The target, a virion structural protein, poses a mixed chemical problem: its binding site combines nonpolar side chains, exposed backbone groups and charges of both signs. A binder has to cover the greasy surface while making up for the water it strips from the polar groups.

Target sequence: MGELSTFDLIGGRVSPSISRGASITLLQKEMLINATPHVITIISKQGVQQDSKKQFLAETVEVVREIPPSGVLPRVSMSNSPAGEIDGIAIESVVYGQIEGLPEYQDDVYYIVSGLVATAAAKIGRTDCLAPGGLVRDKNNPGVIIGCLFLQKP

Starting minibinder, 92 residues: GLSAKELLNDGNFRIMLVLYKYVLEYGTEKTRKKARKLLRKFRKAKTEEKRFKVADKQQEHFDKKFPYGDVDADADMNLSGFNDSSIEKILQ

The two are predicted to dock like this:
Amino acid sequence: MGELSTFDLIGGRVSPSISRGASITLLQKEMLINATPHVITIISKQGVQQDSKKQFLAETVEVVREIPPSGVLPRVSMSNSPAGEIDGIAIESVVYGQIEGLPEYQDDVYYIVSGLVATAAAKIGRTDCLAPGGLVRDKNNPGVIIGCLFLQKP
Amino acid sequence: GLSAKELLNDGNFRIMLVLYKYVLEYGTEKTRKKARKLLRKFRKAKTEEKRFKVADKQQEHFDKKFPYGDVDADADMNLSGFNDSSIEKILQ
């Protein structure tokens, strides 16, 4: 037996009192898409310390959220374009190209990307790319990053 | 292939160098060898399309090894430590 959505499309006139909360939530819902090839682990600040180098360290972590990869895998390119001459010497601008594999901008859709992609995307006017920030290292093996405290704009 | 000067002015090769700097600091010897091999492949590639695919492979490799890699392209695109001589050494 196939299940229909609890939201009857033919009768799509659900009571305003019940739908009001849901409608407000749906109109303001933001999507967060992990555009990296790995699970991104968001960690609570609880139990996280900073060392003398301002690195975040933890022995144990409280995981707030694990965000699985989406299959979106953006890639950066750059090009040089002619920008004229001065005294016979060519001038070229180094320009970030479009981000290969990054979907077109949509309101209320955000992408988790590497820092490289976030910077490149910002340079071409994208405002929807966020990078992991507040990287938390294993106190007993500080070469290993175990998650991040937040997402950041470039 | 491209000369060291041409490579240093190629935007995609510059991205590869930014990633290579990070790999030198935080990567294992195996990861460093792979990244260096991809730099050499970039120089050997005979078409712009093939060079782009090599650069794309470096980004893929980097993302697999450093899912939280904190690379800021603006700050890390300071490649003043690389010149024709150092590029030739890297690509030997």
């Amino acid at each position: 037996m196939g299940e229909l959505s609890t939201f009857d499309l033919i009768g799509g006139r659900v009571s305003p009192s019940i739908s009001r909360g849901a409608s407000i939530t749906l109109l303001q819902k933001e999507m967060l898409i992990n555009a990296t090839p790995h699970v991104i682990t968001i960690i609570s600040k609880q139990g996280v310390q900073q060392d003398s180098k301002k690195q975040f360290l933890a022995e144990t972590v409280e995981v707030v959220r694990e965000i699985p990869p989406s299959g979106v895998l953006p890639r950066v390119s750059m090009s040089n374009s002619p920008a004229g001459e001065i005294d016979g010497i060519a001038i070229e601008s180094v320009v970030y190209g479009q981000i290969e594999g990054l979907p077109e901008y949509q309101d209320d859709v955000y992408y988790i990307v590497s820092g490289l992609v976030a910077t490149a995307a910002a340079k071409i006017g994208r405002t929807d790319c966020l990078a992991p920030g507040g990287l938390v290292r294993d106190k007993n093996n500080p070469g290993v990053i175990i998650g991040c405290l937040f997402l950041q704009k470039p | 292939g491209l000369s060291a000067k041409e490579l240093l002015n190629d935007g995609n090769f510059r991205i590869m160098l930014v990633l290579y700097k990070y790999v030198l600091e935080y990567g294992t010897e195996k990861t460093r060898k792979k990244a260096r091999k991809l730099l050499r492949k970039f120089r050997k590639a005979k078409t712009e399309e093939k060079r782009f695919k090599v650069a794309d492979k470096q980004q893929e490799h980097f993302d697999k090894k450093f899912p939280y890699g904190d690379v800021d392209a603006d700050a890390d695109m300071n490649l003043s430590g690389f010149n024709d001589s150092s590029i030739e050494k890297i690509l030997q």

Every structure here, like every gain, loss or tie, is a computed estimate rather than a measurement.

At the start, binder helices 2 and 4 lie against target R75, V76, M78 and L116, while a loop following helix 4 extends across target H38, L135 and T119. Each step applies one or more swaps to the reference, meaning the best design so far.

## Step 1: G11P, H61V, Y68L

Problem: What follows from G11P in helix 2, H61V in helix 4 and Y68L in the loop?

Solution: The variant underperforms in silico and cannot be placed reliably on the target. Binder Y68 nestles among target I40, P132, L135, I145, G147 and C148 and hydrogen-bonds to the target T41 backbone. Leucine lacks both ring and hydroxyl. Proline may also distort helix 2 near target M78, and H61 has no stable contact to lose, but the effects cannot be separated.

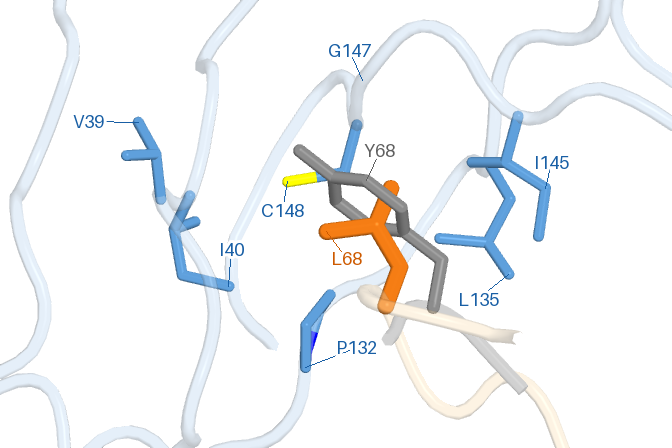
Y68L among target I40, P132, L135 and I145, with the old side chain gray, the new one orange and target residues blue. Dashes in these pictures mark polar contacts in a single prediction; the discussion ignores those that don't recur across predictions.

## Step 2: G11W, M77F

Problem: How do two new aromatics fare, G11W in helix 2 and M77F in the loop?

Solution: They underperform in silico, leaving the binding geometry uncertain. In the reference, binder G11 grazes target M78 and binder M77 rests against it. Added rings might crowd that spot, though neither is tested alone.

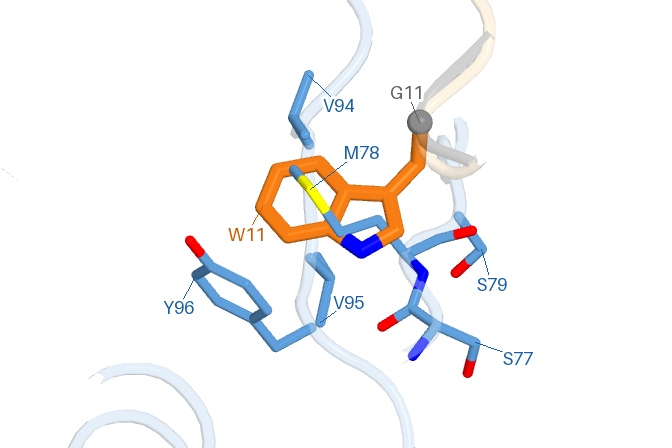
G11W laid onto the earlier pose, near target M78, V94 and Y96.

## Step 3: N12L, A73E

Problem: What happens with N12L in helix 2 and A73E in the loop?

Solution: In silico, this pair underperforms, and no dependable pose emerges. Leucine cannot reproduce the side-chain hydrogen bond from binder N12 to the target M78 backbone. Glutamate brings a charge where binder A73 meets target L116 and T119. Either could be costly.

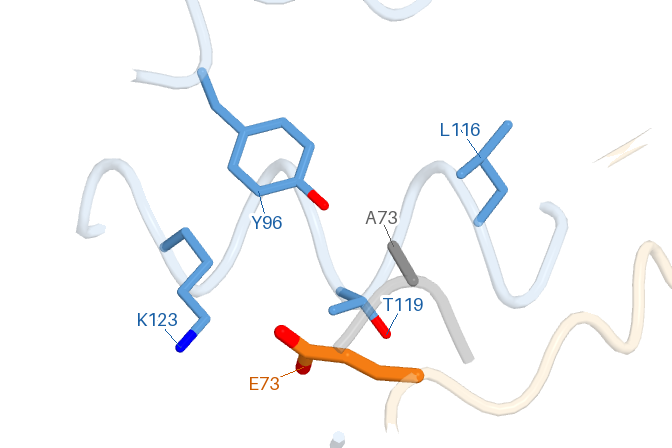
A73E superimposed on the earlier pose, with target Y96, L116, T119 and K123.

## Step 4: N12G, A73M

Problem: How do the same positions respond to N12G and A73M?

Solution: This variant also underperforms in silico, without a settled pose. Methionine keeps binder position 73 nonpolar, but glycine removes the N12 amide and tends to loosen helices. Losing that amide is common to both steps, which suggests, without proving, that it matters.

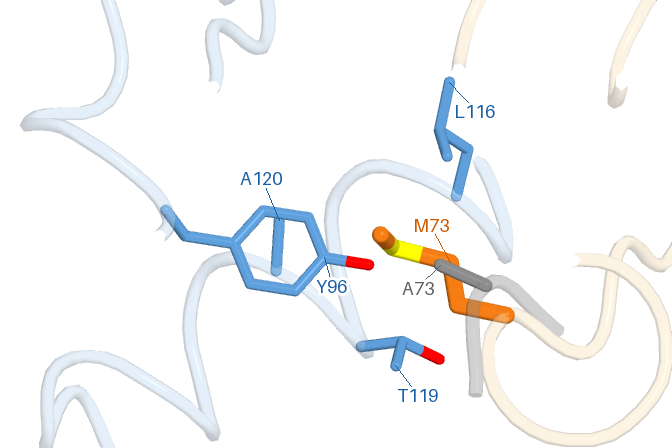
A73M overlaid on the earlier pose, beside target Y96, L116, T119 and A120.

## Step 5: F52K

Problem: What does F52K do in helix 4?

Solution: It outperforms the reference in silico by a wide margin and is carried forward. Binder F52 makes no lasting target contact, whereas K52 lies against target S77 and forms a salt bridge with target E100. A long, positive side chain plausibly suits this acidic spot. The new model also puts binder D56 near target E100, pairing like charges.

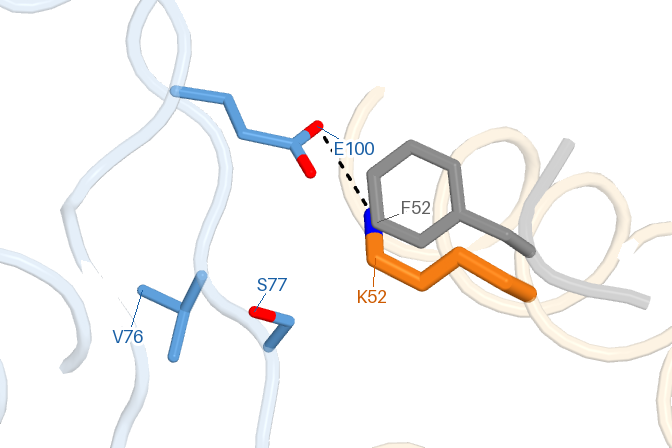
F52K with target V76, S77 and E100.

## Step 6: A73L

Problem: What is the effect of the loop swap A73L alone?

Solution: The two designs are about level in silico, so alanine stays. Binder A73 now contacts only target T119, while leucine also reaches target Y96, L116 and A120. There is evidently room for a larger side chain, but the added contact brings no clear predicted gain.

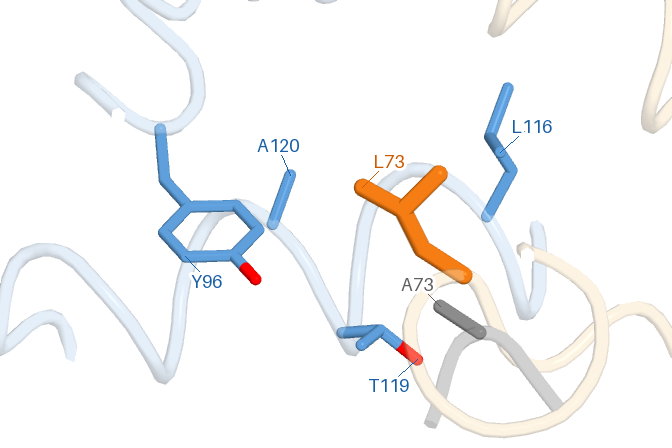
A73L beside target Y96, L116, T119 and A120.

## Step 7: V71I

Problem: How does one more carbon in the loop, V71I, play out?

Solution: Isoleucine underperforms valine in silico. In this reference binder V71 only brushes target G115 and L116, and I71 adds a faint touch of target T119. Elsewhere, binder Y26 gains contact with target R137. These changes do not explain the decline.

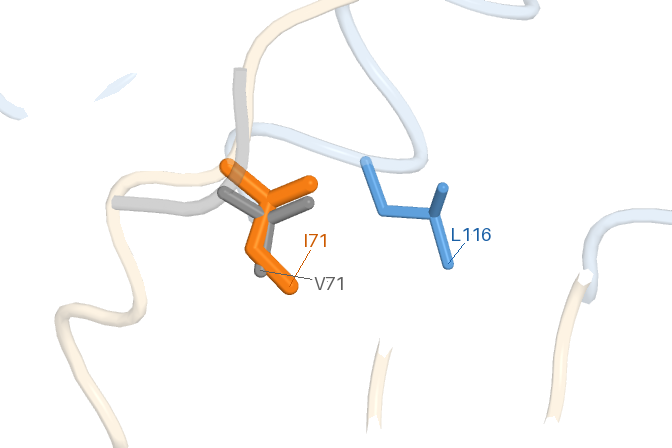
V71I next to target L116.

## Step 8: Q59W, Y68L, A73N

Problem: What comes of Q59W in helix 4 with the loop swaps Y68L and A73N?

Solution: The trio underperforms severely in silico, and its placement is unresolved. Binder Q59 fits against target R75, V76 and L116, hydrogen-bonding to the V76 backbone, an arrangement bulky tryptophan is unlikely to keep. The Y68 ring and hydroxyl go too, and position 73 turns polar beside target T119. Several supports may be failing together.

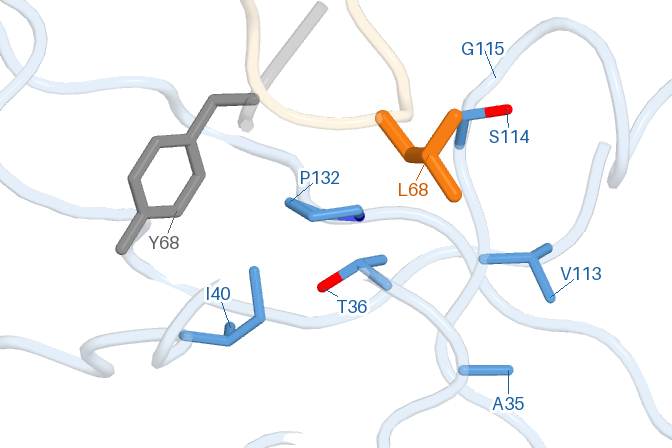
Y68L placed on the earlier pose, near target I40, V113, S114 and P132.

## Step 9: R14Q, D56F

Problem: How does the design respond to R14Q in helix 2 and D56F in helix 4?

Solution: It strongly outperforms in silico, and both swaps enter the reference. Binder D56 holds a negative charge near target E100, whereas F56 lies against target R75, S77 and E100. Trading repulsion for packing is a likely benefit. Binder Q14 skims target V94 where R14 has no regular partner, so it may contribute too.

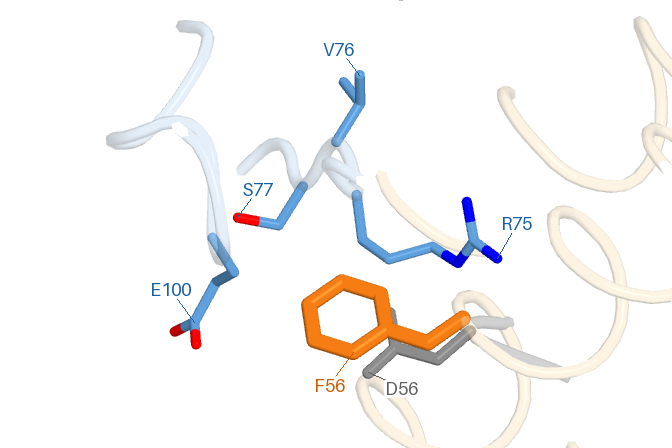
D56F with target R75, V76, S77 and E100.

## Step 10: D10L, Y68V

Problem: Where do two loop swaps, D10L and Y68V, leave the design?

Solution: It underperforms heavily in silico, with no trustworthy pose. Binder D10 only grazes target N80, while Y68 fills the nonpolar pocket around target I40 and P132. Valine is probably too short for that pocket and has no hydroxyl for the target T41 backbone, although D10L may share the blame.

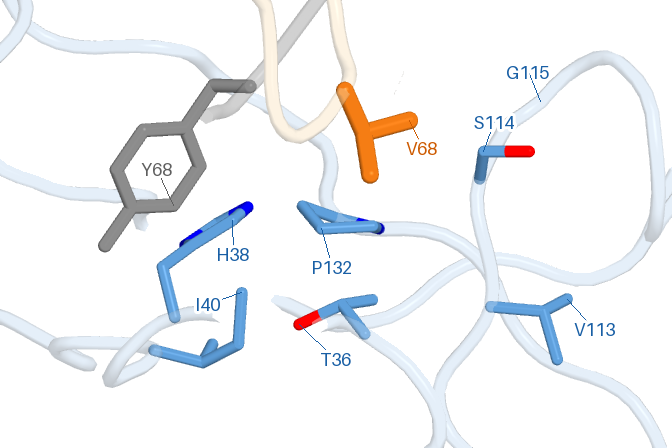
Y68V mapped onto the earlier pose, near target H38, I40 and P132.

## Step 11: M16G, V54I, A75K

Problem: What results from M16G in helix 2, V54I in helix 4 and A75K in the loop?

Solution: The combination underperforms in silico. None of these binder positions touches the target consistently, before or after, so contacts offer no explanation. One possibility is that glycine destabilizes helix 2, which presents binder I15 and L19 to the target.

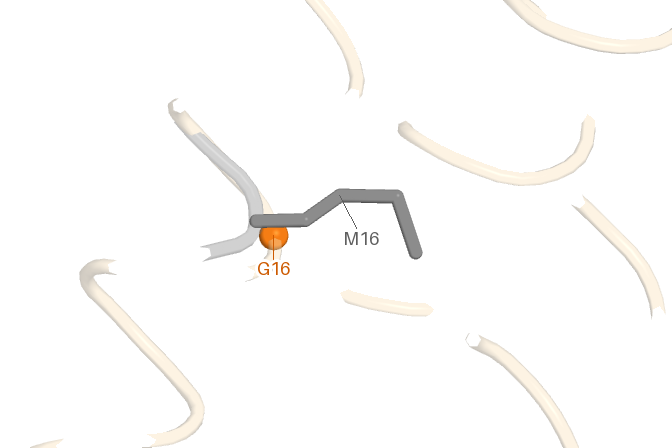
M16G, with no target residue close enough to draw.

## Step 12: E60Y, D72P, D74E

Problem: What if E60Y in helix 4 accompanies D72P and D74E in the loop?

Solution: In silico, the variant underperforms by a long way. Binder Y60 trades a light touch on target R75 for contact with target P37 and L73, and binder K64 also reaches P37. However, two salt bridges vanish: binder D74 to target K123, and binder D63 to target R75. Binder positions 72 and 73 also leave target T119. Proline may reshape the loop, and the losses seem to outweigh the new packing.

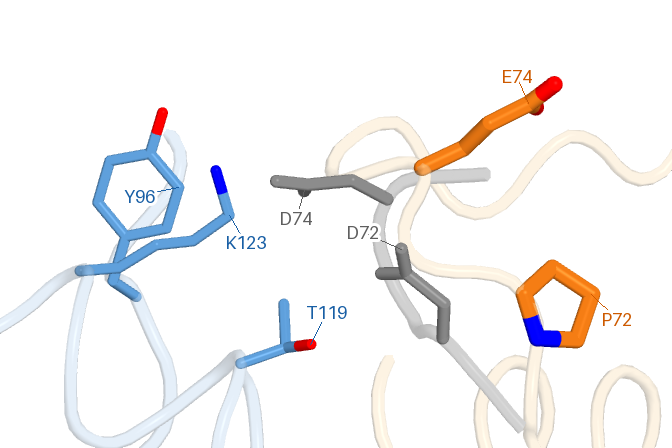
D74E and D72P with target Y96, T119 and K123.

## Step 13: F56D

Problem: What does F56D, restoring aspartate in helix 4 while keeping Q14, reveal?

Solution: The reversal underperforms in silico. Binder D56 still meets target R75, but loses the ring's contact with target S77 and again sets a negative charge near target E100. This single swap shows that F56 supplies at least part of the predicted gain in step 9.

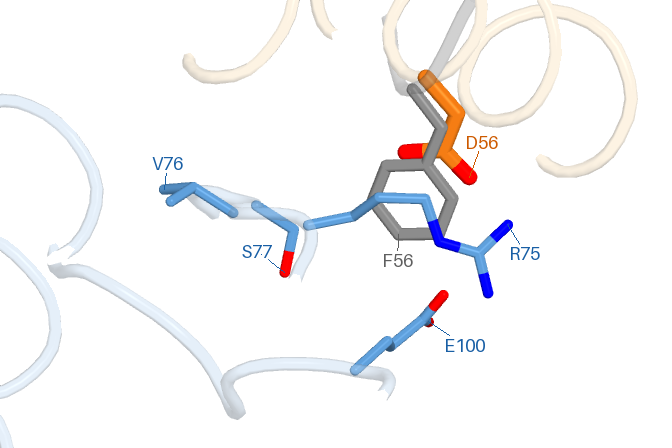
F56D beside target R75, V76, S77 and E100.

## Step 14: Q59A

Problem: How much difference does Q59A make in helix 4?

Solution: Alanine drastically underperforms glutamine in silico. It keeps contact with target R75 but loses target V76 and L116, along with the hydrogen bond to the V76 backbone. The pose shifts: despite new loop contacts, binder I15 leaves target V76 and S77, and binder A73 leaves target T119. Q59 therefore appears to hold the interface in register.

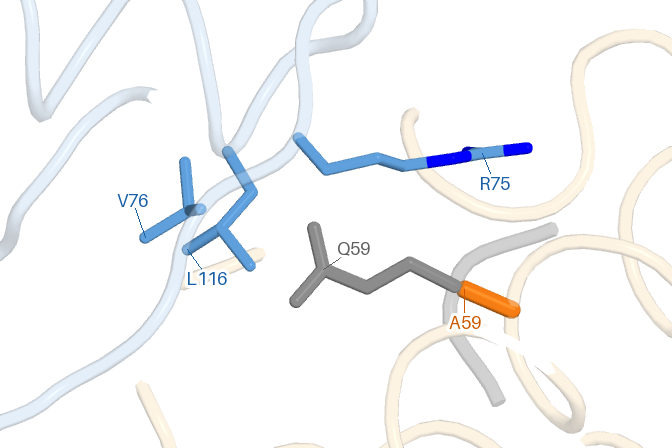
Q59A with target R75, V76 and L116.

## Step 15: D10S

Problem: What about D10S, in the loop just before helix 2?

Solution: Serine underperforms in silico. The glancing contact between binder D10 and target N80 disappears, which seems too little to explain the result. Aspartate may help shape this turn, so D10L in step 10 cannot be assumed harmless.

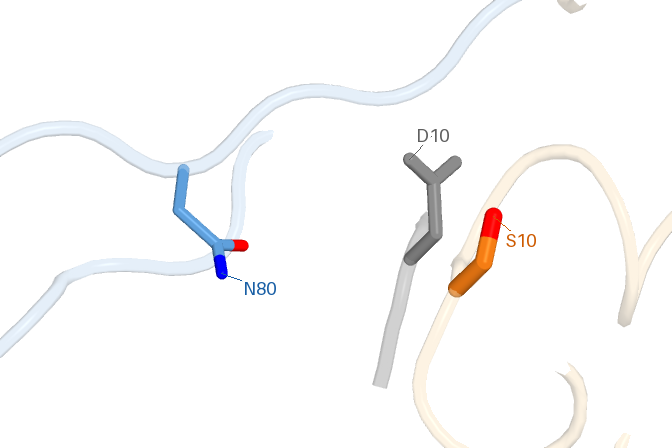
D10S near target N80.

## Step 16: F56Y, A73L, A75K

Problem: How does F56Y in helix 4 fare alongside the loop swaps A73L and A75K?

Solution: Together they outperform the reference in silico, and all are kept. Binder Y56 keeps a ring against target R75 and E100, though no longer S77. Binder L73 extends from target T119 to Y96, L116 and A120, and its backbone hydrogen-bonds to T119. Binder K75, like alanine before it, finds no lasting partner. Elsewhere, binder N12 and Q14 gain interactions with target M78, and binder V71 settles against target L116. Since A73L alone is neutral on an earlier reference, no single swap can claim the gain.

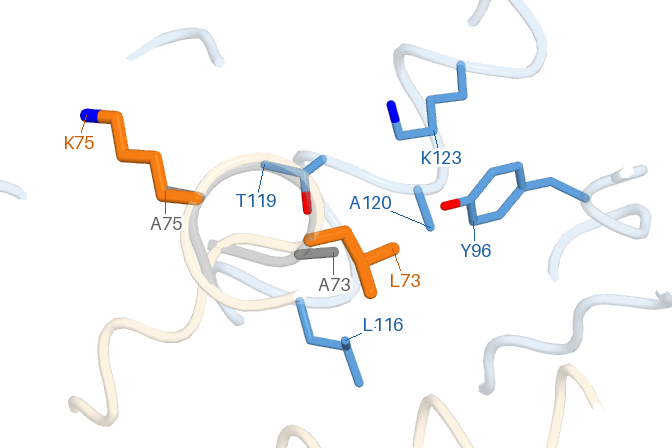
A73L and A75K with target Y96, L116, T119, A120 and K123.

## What this target wants

The best design carries R14Q, F52K, D56Y, A73L and A75K. It far outperforms the start in silico, and its interface is predicted with confidence.

Final sequence: GLSAKELLNDGNFQIMLVLYKYVLEYGTEKTRKKARKLLRKFRKAKTEEKRKKVAYKQQEHFDKKFPYGDVDLDKDMNLSGFNDSSIEKILQ

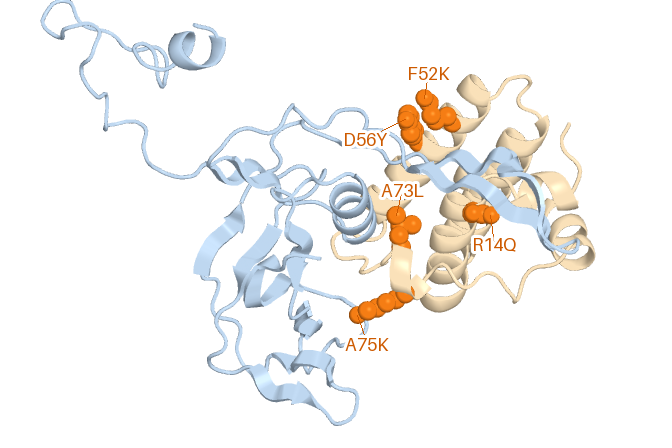
The final complex, with the target pale blue, the binder pale orange and side chains that differ from the start as orange spheres.

The predictions favor side chains that combine packing with a hydrogen bond to the target's backbone. Binder Q59 at target V76 is the clearest case. Binder Y68, bonded to target T41, and binder N12, bonded to target M78, appear similar, though neither is changed alone.

Near target E100, the models prefer lysine at binder position 52 and an aromatic ring at 56. The K52 salt bridge is absent from the final model, so charge pairing may not be the whole explanation. Nonpolar binder I15, L19, V71 and L73 surround target L116, while acidic binder D63 and D74 pair with target R75 and K123.

The predictions disfavor aspartate at binder position 56, alanine at 59, isoleucine at 71 and serine at 10. With less certainty, they also argue against smaller aliphatic residues at 68, new glycines or prolines in helix 2, and disturbing the loop beside target T119 and K123.